Nanobody substitutions at the interface with a colicin immunity protein

Target, a colicin immunity protein (possibly one domain of it): MADYNSFVLEAIKIIFADNNKEFIKEICEPLINILCIEEYYSATGIYNYDDADEQTELLKNALRDYKMAH

Starting nanobody, numbered sequentially along its chain: DVQLVESGGGLVQPGGSLRLSCAASGFTFGILVMGWFRQAPGKEREFIGAIIVSGGRTYYAVSEKGRFTISRDNSKNTLYLQMNSLRPEDTAVYYCAAFKVWLDGGEFGTKTYWGQGTLVTVSS

The predicted pose of the binder on its target:
Amino acid sequence: MADYNSFVLEAIKIIFADNNKEFIKEICEPLINILCIEEYYSATGIYNYDDADEQTELLKNALRDYKMAH
Amino acid sequence: DVQLVESGGGLVQPGGSLRLSCAASGFTFGILVMGWFRQAPGKEREFIGAIIVSGGRTYYAVSEKGRFTISRDNSKNTLYLQMNSLRPEDTAVYYCAAFKVWLDGGEFGTKTYWGQGTLVTVSS
């Protein structure tokens, strides 16, 4: 299975390549939340596994929806 | 409202090294991600890697891992690309990009900014 970093990398490529704002919003929200979880971990040493799993699943779904529409 | 200016391109011999710079100016608040791309003649623009502005985490295209390093100087709003072990296949125009995000009434706004590019030629 693709790891967490591969989904973030794919999302970054899409946000720079695509002008379709509806799909960019769907990808941007879970991406931003994932980055905030990583920042919180970096600052505090506390990693919220449940939130990270949830946002990763949302990102995976958004990427799948993007691929199906394109 | 954001301007990106790349510099540091030029002619370099195979095996050499080069450091590109991208200076960001204007209203840079809200830039979430900055990245490097390149485009060789007749090819599609290729993603090299990106840095997350907050915290500085980096992501690289698999093909570029190990030779290229992205870093950022927060005090100067400057993004860098260090390129080592250069090959003729690295010849391209190199572009800096920034992705800006803001909230407007509870909805995300986004905008992507591109520099004009800097030419890197790797040749004997």
């Amino acid at each position: 299975m693709a790891d967490y970093n591969s989904f973030v990398l794919e999302a970054i490529k899409i946000i720079f390549a695509d002008n379709n704002k509806e799909f960019i919003k769907e990808i941007c929200e879970p991406l931003i939340n994932i980055l905030c979880i990583e920042e919180y971990y970096s600052a505090t040493g506390i990693y919220n596994y449940d939130d990270a799993d949830e946002q990763t699943e949302l990102l995976k779904n958004a990427l799948r929806d993007y691929k199906m529409a394109h | 409202d954001v301007q990106l200016v790349e510099s540091g391109g030029g002619l370099v011999q195979p095996g050499g090294s080069l450091r590109l710079s991208c200076a960001a100016s204007g209203f840079t608040f809200g830039i979430l991600v900055m990245g490097w791309f390149r485009q060789a003649p007749g090819k599609e623009r290729e993603f090299i890697g990106a840095i997350i502005v907050s915290g500085g985490r980096t992501y690289y295209a698999v093909s570029e891992k190990g030779r290229f390093t992205i870093s950022r100087d927060n005090s100067k709003n400057t993004l860098y690309l260090q390129m080592n072990s250069l090959r003729p296949e690295d010849t391209a125009v190199y572009y800096c990009a920034a992705f800006k995000v803001w909230l407007d009434g509870g909805e995300f706004g986004t905008k992507t900014y591109w520099g004009q590019g800097t030419l890197v030629t790797v040749s004997s």

All structures and binding changes here were predicted by computation, not measured.

1. With Phe108→Leu + Thr110→Phe, the binder was predicted to hold the target more tightly than the starting design did. In CDR3, Thr110 had only grazed target Ile24 and Cys28, whereas Phe110 lay against both, plus Lys21 and Lys25. Leu108 kept target Ile32 and traded Glu29 for Cys28. The ring's wider coverage plausibly helped, though neither substitution was tested alone. This variant became the template.

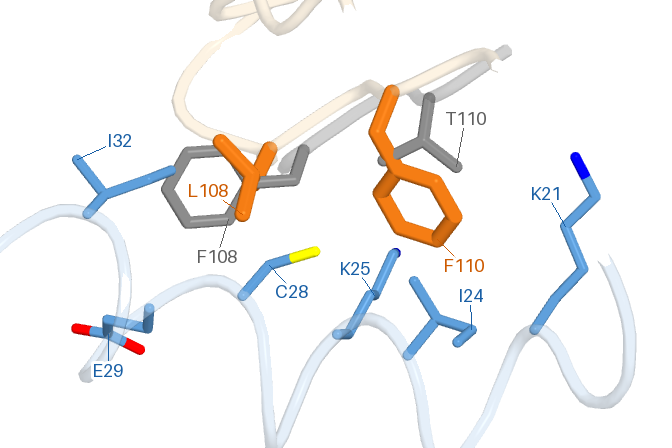
Phe108→Leu + Thr110→Phe, with old side chains gray, new ones orange, and target residues including Lys21, Ile24, Cys28 and Ile32 blue. Throughout, dashed lines are the polar contacts of just the one model drawn; only those that persist from model to model count as bonds in the text.

2. Arg57→Lys + Thr112→Val was expected to leave the complex about as stable as the template's. In CDR2, Lys57 kept the hydrogen bond to target Asn5 but lost the salt bridge to Glu38, suggesting that bridge mattered little. In CDR3, Val112 met target Phe16 as threonine had. Neither was kept.

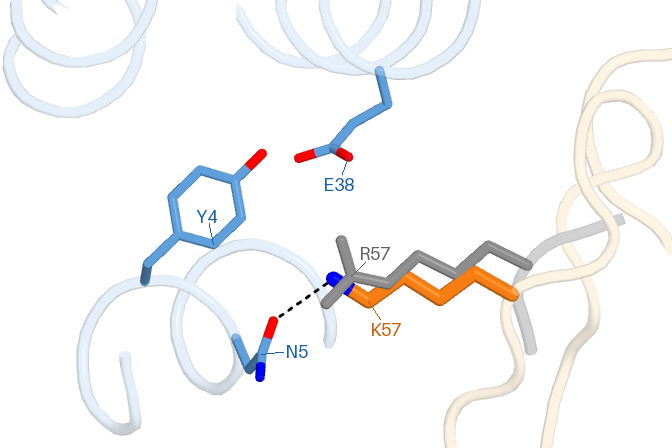
Arg57→Lys beside target Tyr4, Asn5 and Glu38.

3. The Phe99→Asn + Phe110→Leu change hurt predicted binding and was dropped. In CDR3, Asn99 still reached target Ile15 and Phe16 but not Cys28. Leu110 touched target Ile15 and Cys28, giving up Lys21, Ile24 and Lys25. Removing two rings probably left these helices less well covered.

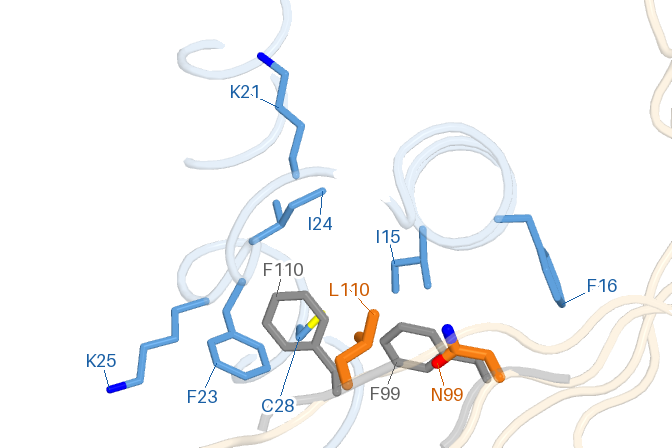
Phe99→Asn + Phe110→Leu near target Ile15, Phe16, Ile24 and Cys28.

4. After Leu108→Arg + Phe110→Tyr, the modelled binder held on much as before, so the template stayed. Arg108 formed a salt bridge with target Glu29, and Tyr110 hydrogen-bonded to the same residue. These gains may have been offset as the ring left target Lys21, Ile24 and Lys25, and binder Ser54 lost its hydrogen bond to target Glu39.

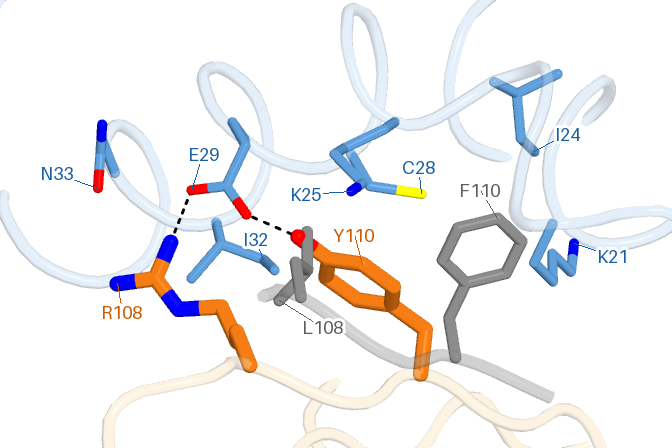
Leu108→Arg + Phe110→Tyr with target Lys25, Cys28, Glu29 and Ile32.

5. Computed binding strength for Val33→Ile + Ala98→Leu + Glu107→Gln seemed level with the template's. In CDR1, the longer Ile33 reached target Ile12 as well as Phe16. In CDR3, position 98 still only brushed target Phe16, and neutral Gln107 gave up the salt bridge to target Lys25. Gain and loss may have cancelled, and nothing was carried forward.

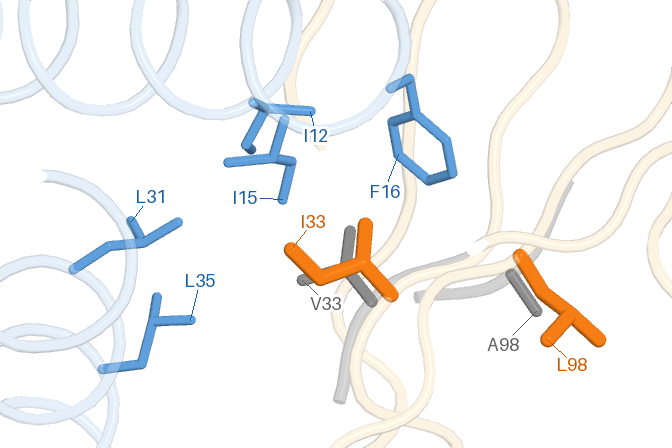
Val33→Ile + Ala98→Leu near target Ile12 and Phe16.

6. Arg57→Tyr + Ala98→Phe impaired predicted binding and was set aside. Tyr57 found no stable partner, whereas arginine had bonded to target Asn5 and Glu38. Phe98 hardly engaged target Phe16 despite its size. The lost polar contacts or poorly accommodated bulk could have been responsible.

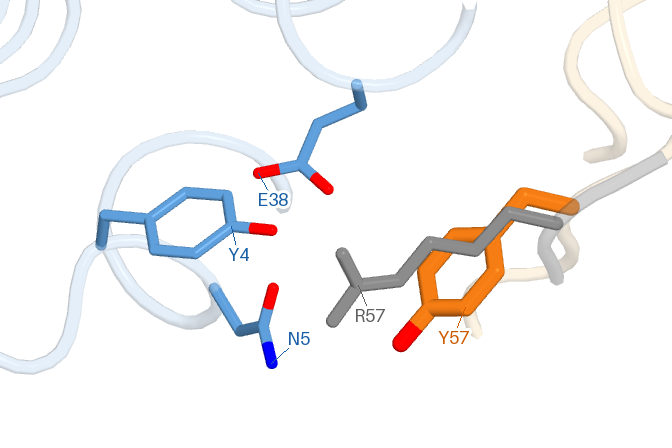
Arg57→Tyr beside target Tyr4, Asn5 and Glu38.

7. With Ala50→Asp + Ser54→Lys, the binder was predicted to bind far less tightly, and the template stood. The variant could not be placed reliably, so only the old CDR2 contacts offered clues. Ala50 had sat near target Ile12, a nonpolar neighbor ill suited to a carboxylate, and Ser54 had hydrogen-bonded to target Glu39. Lysine may have been too long there despite its complementary charge.

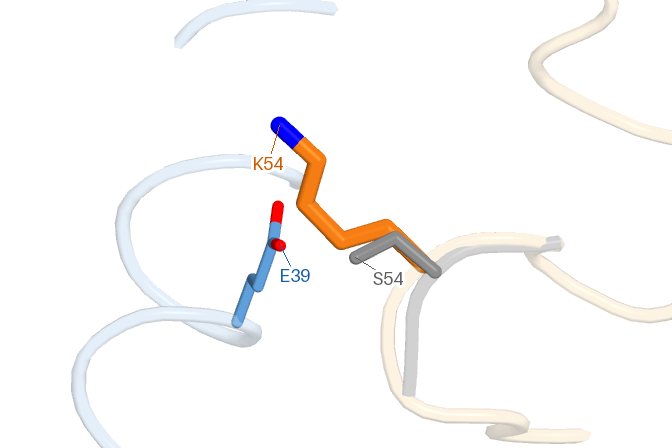
Ser54→Lys laid onto the template's pose, beside target Glu39.

8. Ala97→Tyr + Leu108→Asn + Phe110→Met was expected to weaken the complex greatly and was discarded. No trustworthy binding geometry emerged. In the template's CDR3, little Ala97 rested against target Phe16, where tyrosine might not fit. The other substitutions may have eroded the nonpolar packing around target Cys28.

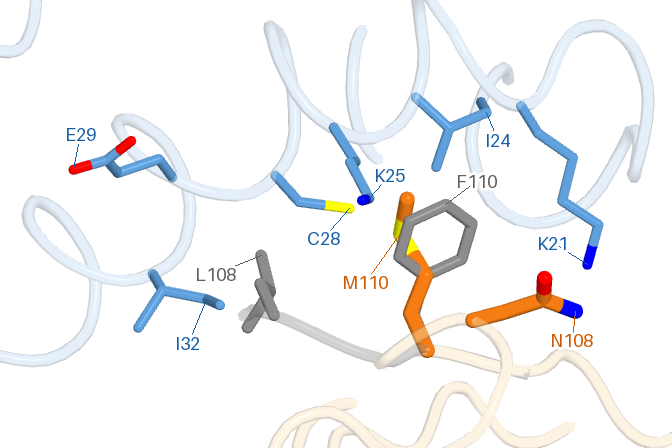
Leu108→Asn + Phe110→Met laid onto the template's pose, near target Ile24, Cys28 and Ile32.

9. The Val33→Phe + Tyr59→Leu change helped predicted binding. Val33 had touched only target Phe16, while Phe33 also reached Ile12, Ile15 and Leu31, plausibly filling that hydrophobic patch better. In CDR2, Leu59 kept target Val8 and exchanged Ile12 for Asn5 and Leu9. Elsewhere, binder Phe110 gained a backbone hydrogen bond to target Lys21, and binder Phe99 left target Phe16. Both substitutions entered the template.

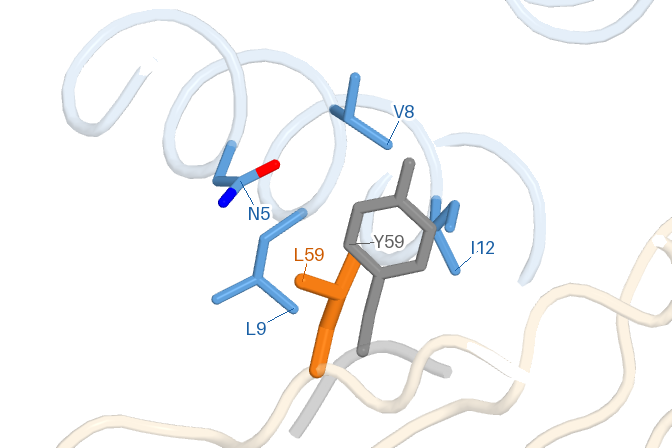
Tyr59→Leu with target Asn5, Val8, Leu9 and Ile12.

10. After Ser54→Tyr + Leu59→Thr + Phe99→Lys, the binder was expected to bind much more loosely, and none was retained. Its position on the target was uncertain. Phe99 had nestled among target Ile15, Cys28 and Ile32, where burying a charge would probably be costly. The other substitutions could have disturbed contacts with target Glu39 and around Val8.

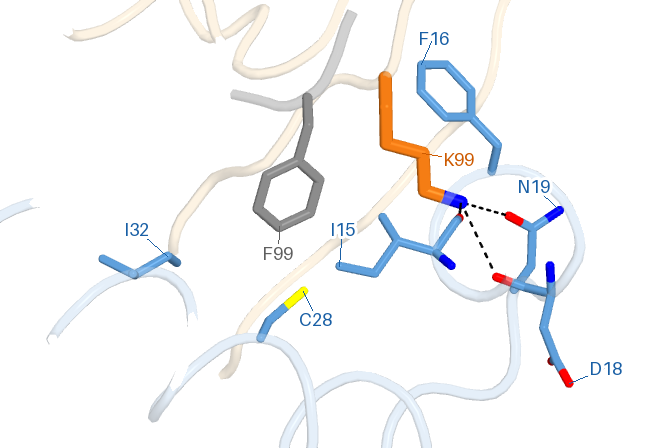
Phe99→Lys near target Ile15, Phe16, Cys28 and Ile32.

11. Computed binding strength for Phe33→Ile + Gly55→Thr + Lys111→Glu was higher than the template's. In CDR3, Lys111 had lacked a lasting partner, but Glu111 formed a salt bridge with target Lys21. Ile33 kept target Ile12 and Phe16 and swapped Ile15 and Leu31 for Leu35, while binder Phe99 regained target Phe16. In CDR2, Thr55 skimmed target Glu38, Glu39 and Ser42, which glycine had not, although binder Ser54 lost its hydrogen bond and Leu59 kept only target Val8. The charge reversal was an appealing explanation, but it was not isolated. This variant became the template.

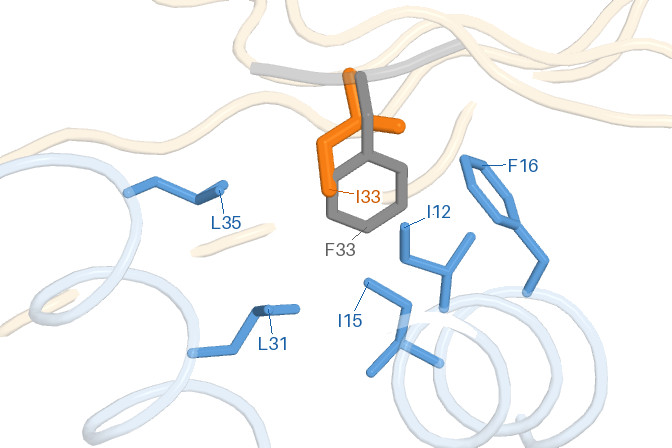
Phe33→Ile among target Ile12, Ile15, Phe16, Leu31 and Leu35.

12. Arg57→Ser + Phe99→Asn + Leu108→Phe sharply impaired modelled binding and was dropped. Arg57 had by then only grazed target Tyr4, so serine had little contact to lose. Asn99 let go of target Cys28 and Ile32, and position 108 shifted from target Glu29 and Ile32 to Lys25 and Cys28. Reduced cover over hydrophobic Ile32 may have contributed.

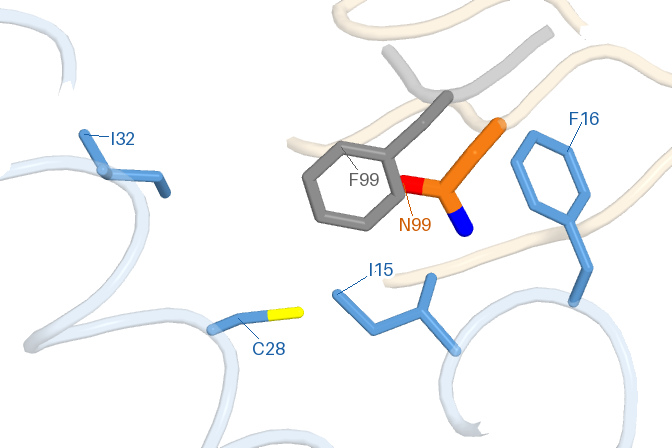
Phe99→Asn with target Ile15, Phe16, Cys28 and Ile32.

13. With Phe99→Tyr + Val101→Ala + Leu108→Ala, the modelled binder held the target less tightly, and the template stayed. All three CDR3 positions had touched target Ile32, but afterward only Ala101 did. Shorter side chains and a more polar ring probably suited that nonpolar surface less well.

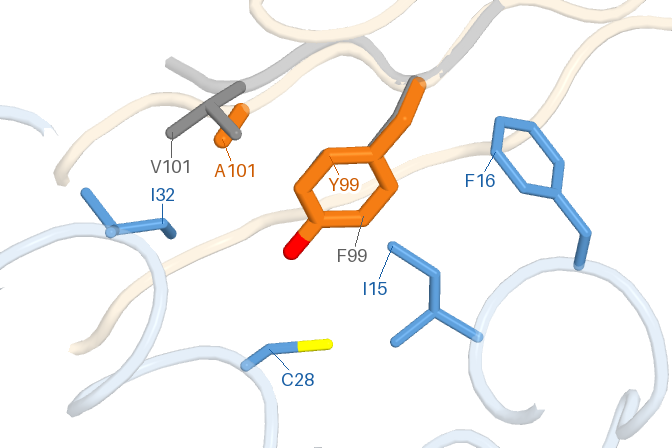
Phe99→Tyr + Val101→Ala near target Ile15, Phe16, Cys28 and Ile32.

14. Leu59→Phe + Phe99→Tyr + Glu107→Arg was expected to weaken the complex substantially and was not kept. Phe59 added target Leu9 and Ile12, but Tyr99 again lost Ile32. Arg107 made no lasting contact where glutamate had brushed target Lys25, and binder Glu111 lost its bridge to target Lys21. A positive charge near those lysines may have been unfavorable.

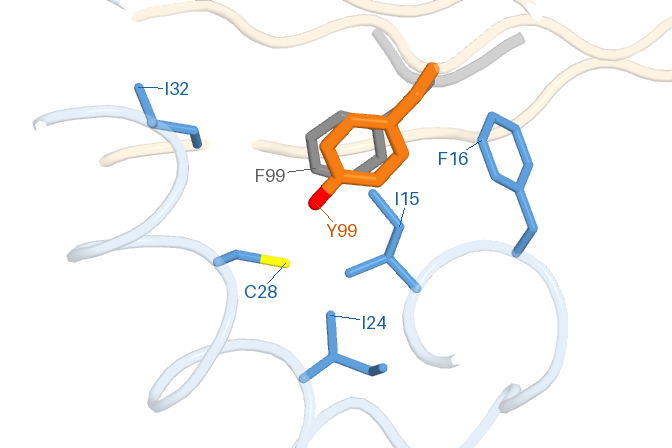
Phe99→Tyr with target Ile15, Phe16, Ile24, Cys28 and Ile32.

15. The Thr55→Ala + Phe99→Tyr change badly hurt predicted binding and was discarded. Ala55 lost threonine's light contacts, binder Tyr99 and Leu32 both left target Ile32, and binder Phe110 left target Lys25. The extra hydroxyl was again a suspect, but the contacts did not explain why this variant fared worse than variant 13.

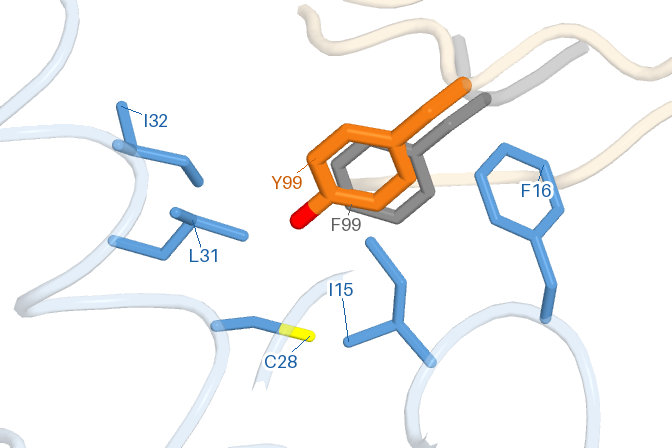
Phe99→Tyr with target Ile15, Phe16, Cys28, Leu31 and Ile32.

16. After Ala97→Leu + Phe99→Ala, the binder was predicted to bind far more loosely, leaving the template unchanged. Ala99 retained only target Phe16, probably leaving a hollow beside Ile15, Cys28 and Ile32. Leu97 still met target Phe16, but the binder's framework Trp114 no longer did, which suggested crowding.

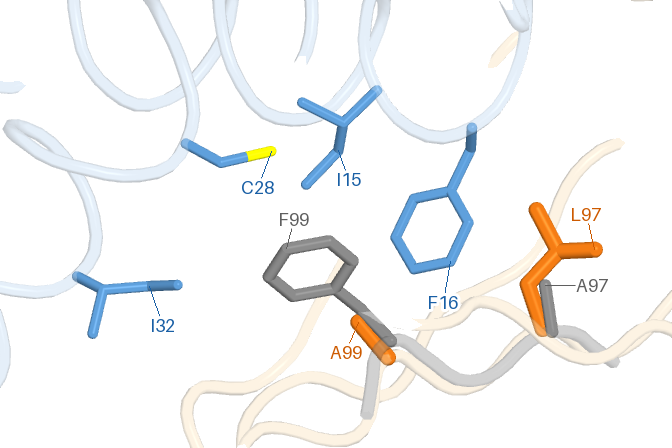
Ala97→Leu + Phe99→Ala near target Ile15, Phe16, Cys28 and Ile32.

17. Computed binding strength for Ile33→Phe + Phe99→Met was far below the template's, and neither was adopted. Phe33 traded target Leu35 for Leu31, while Met99 kept target Ile15 and Cys28 but lost Phe16 and Ile32. Since Phe33 had been tolerated in variant 9, the likelier problem was that flexible methionine could not replace a broad ring.

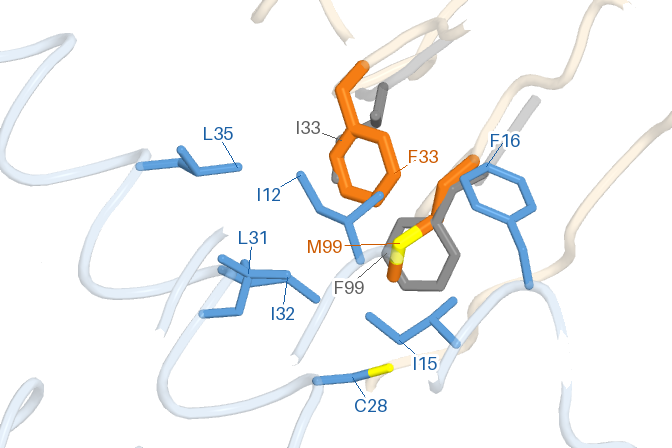
Ile33→Phe + Phe99→Met among target Phe16, Leu31, Ile32 and Leu35.

18. Ile52→Val + Ala98→Glu + Phe110→Leu impaired predicted binding and was not carried forward. In CDR2, Val52 still touched target Leu35, while Glu98 put a charge at the fringe of target Phe16. Leu110 preserved the backbone hydrogen bond to target Lys21 but lost Lys25, and binder Leu32 and Phe99 slipped off target Ile32. These losses apparently outweighed new contacts, including binder Ile31 against target Leu35 and Cys36.

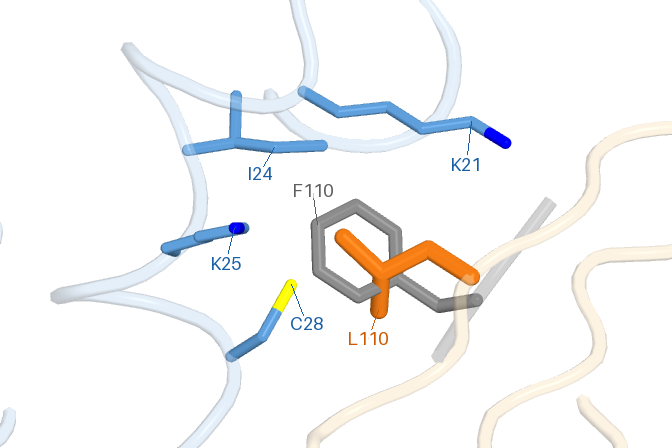
Phe110→Leu beside target Lys21, Ile24, Lys25 and Cys28.

The best design overall was variant 11, which differed from the start by Val33→Ile + Gly55→Thr + Tyr59→Leu + Phe108→Leu + Thr110→Phe + Lys111→Glu. It was predicted to bind far better than the starting nanobody, with moderate confidence in the modelled interface.

Final sequence: DVQLVESGGGLVQPGGSLRLSCAASGFTFGILIMGWFRQAPGKEREFIGAIIVSTGRTLYAVSEKGRFTISRDNSKNTLYLQMNSLRPEDTAVYYCAAFKVWLDGGELGFETYWGQGTLVTVSS

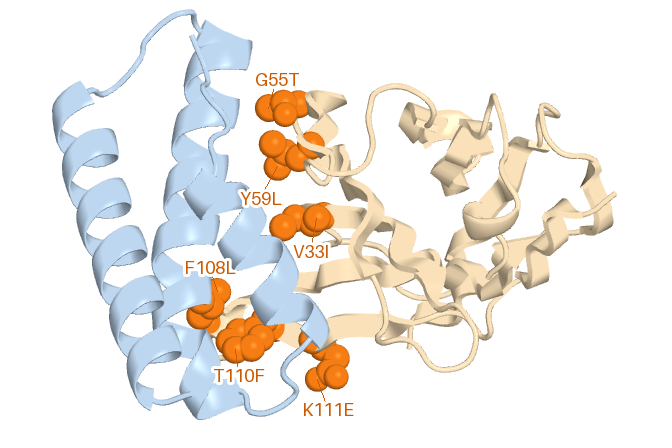
The whole final complex, with the target pale blue, the binder pale orange, and side chains that differ from the start as orange spheres.

The predictions favored a binder that covered the target's hydrophobic helical face, formed by Ile12, Ile15, Phe16, Cys28, Ile32 and Leu35. Binder Phe99 sat at its center, and every variant replacing it fared worse, although always alongside other substitutions. Around it, the favored binder had nonpolar side chains at 32, 33, 47, 52, 59, 101 and 108, small ones at 50 and 97, and framework Phe37 and Trp114 against target Phe16. At the rim, the predictions favored an aromatic ring at binder position 110 and an acidic residue at 111, facing target Lys21.

The disfavored combinations made binder position 99 smaller, more flexible or more polar, put charge at 50 or bulk at 54 or 97, or removed the ring at 110. Losing cover over target Ile32 was a recurring sign of weaker predicted binding, even when new contacts formed elsewhere.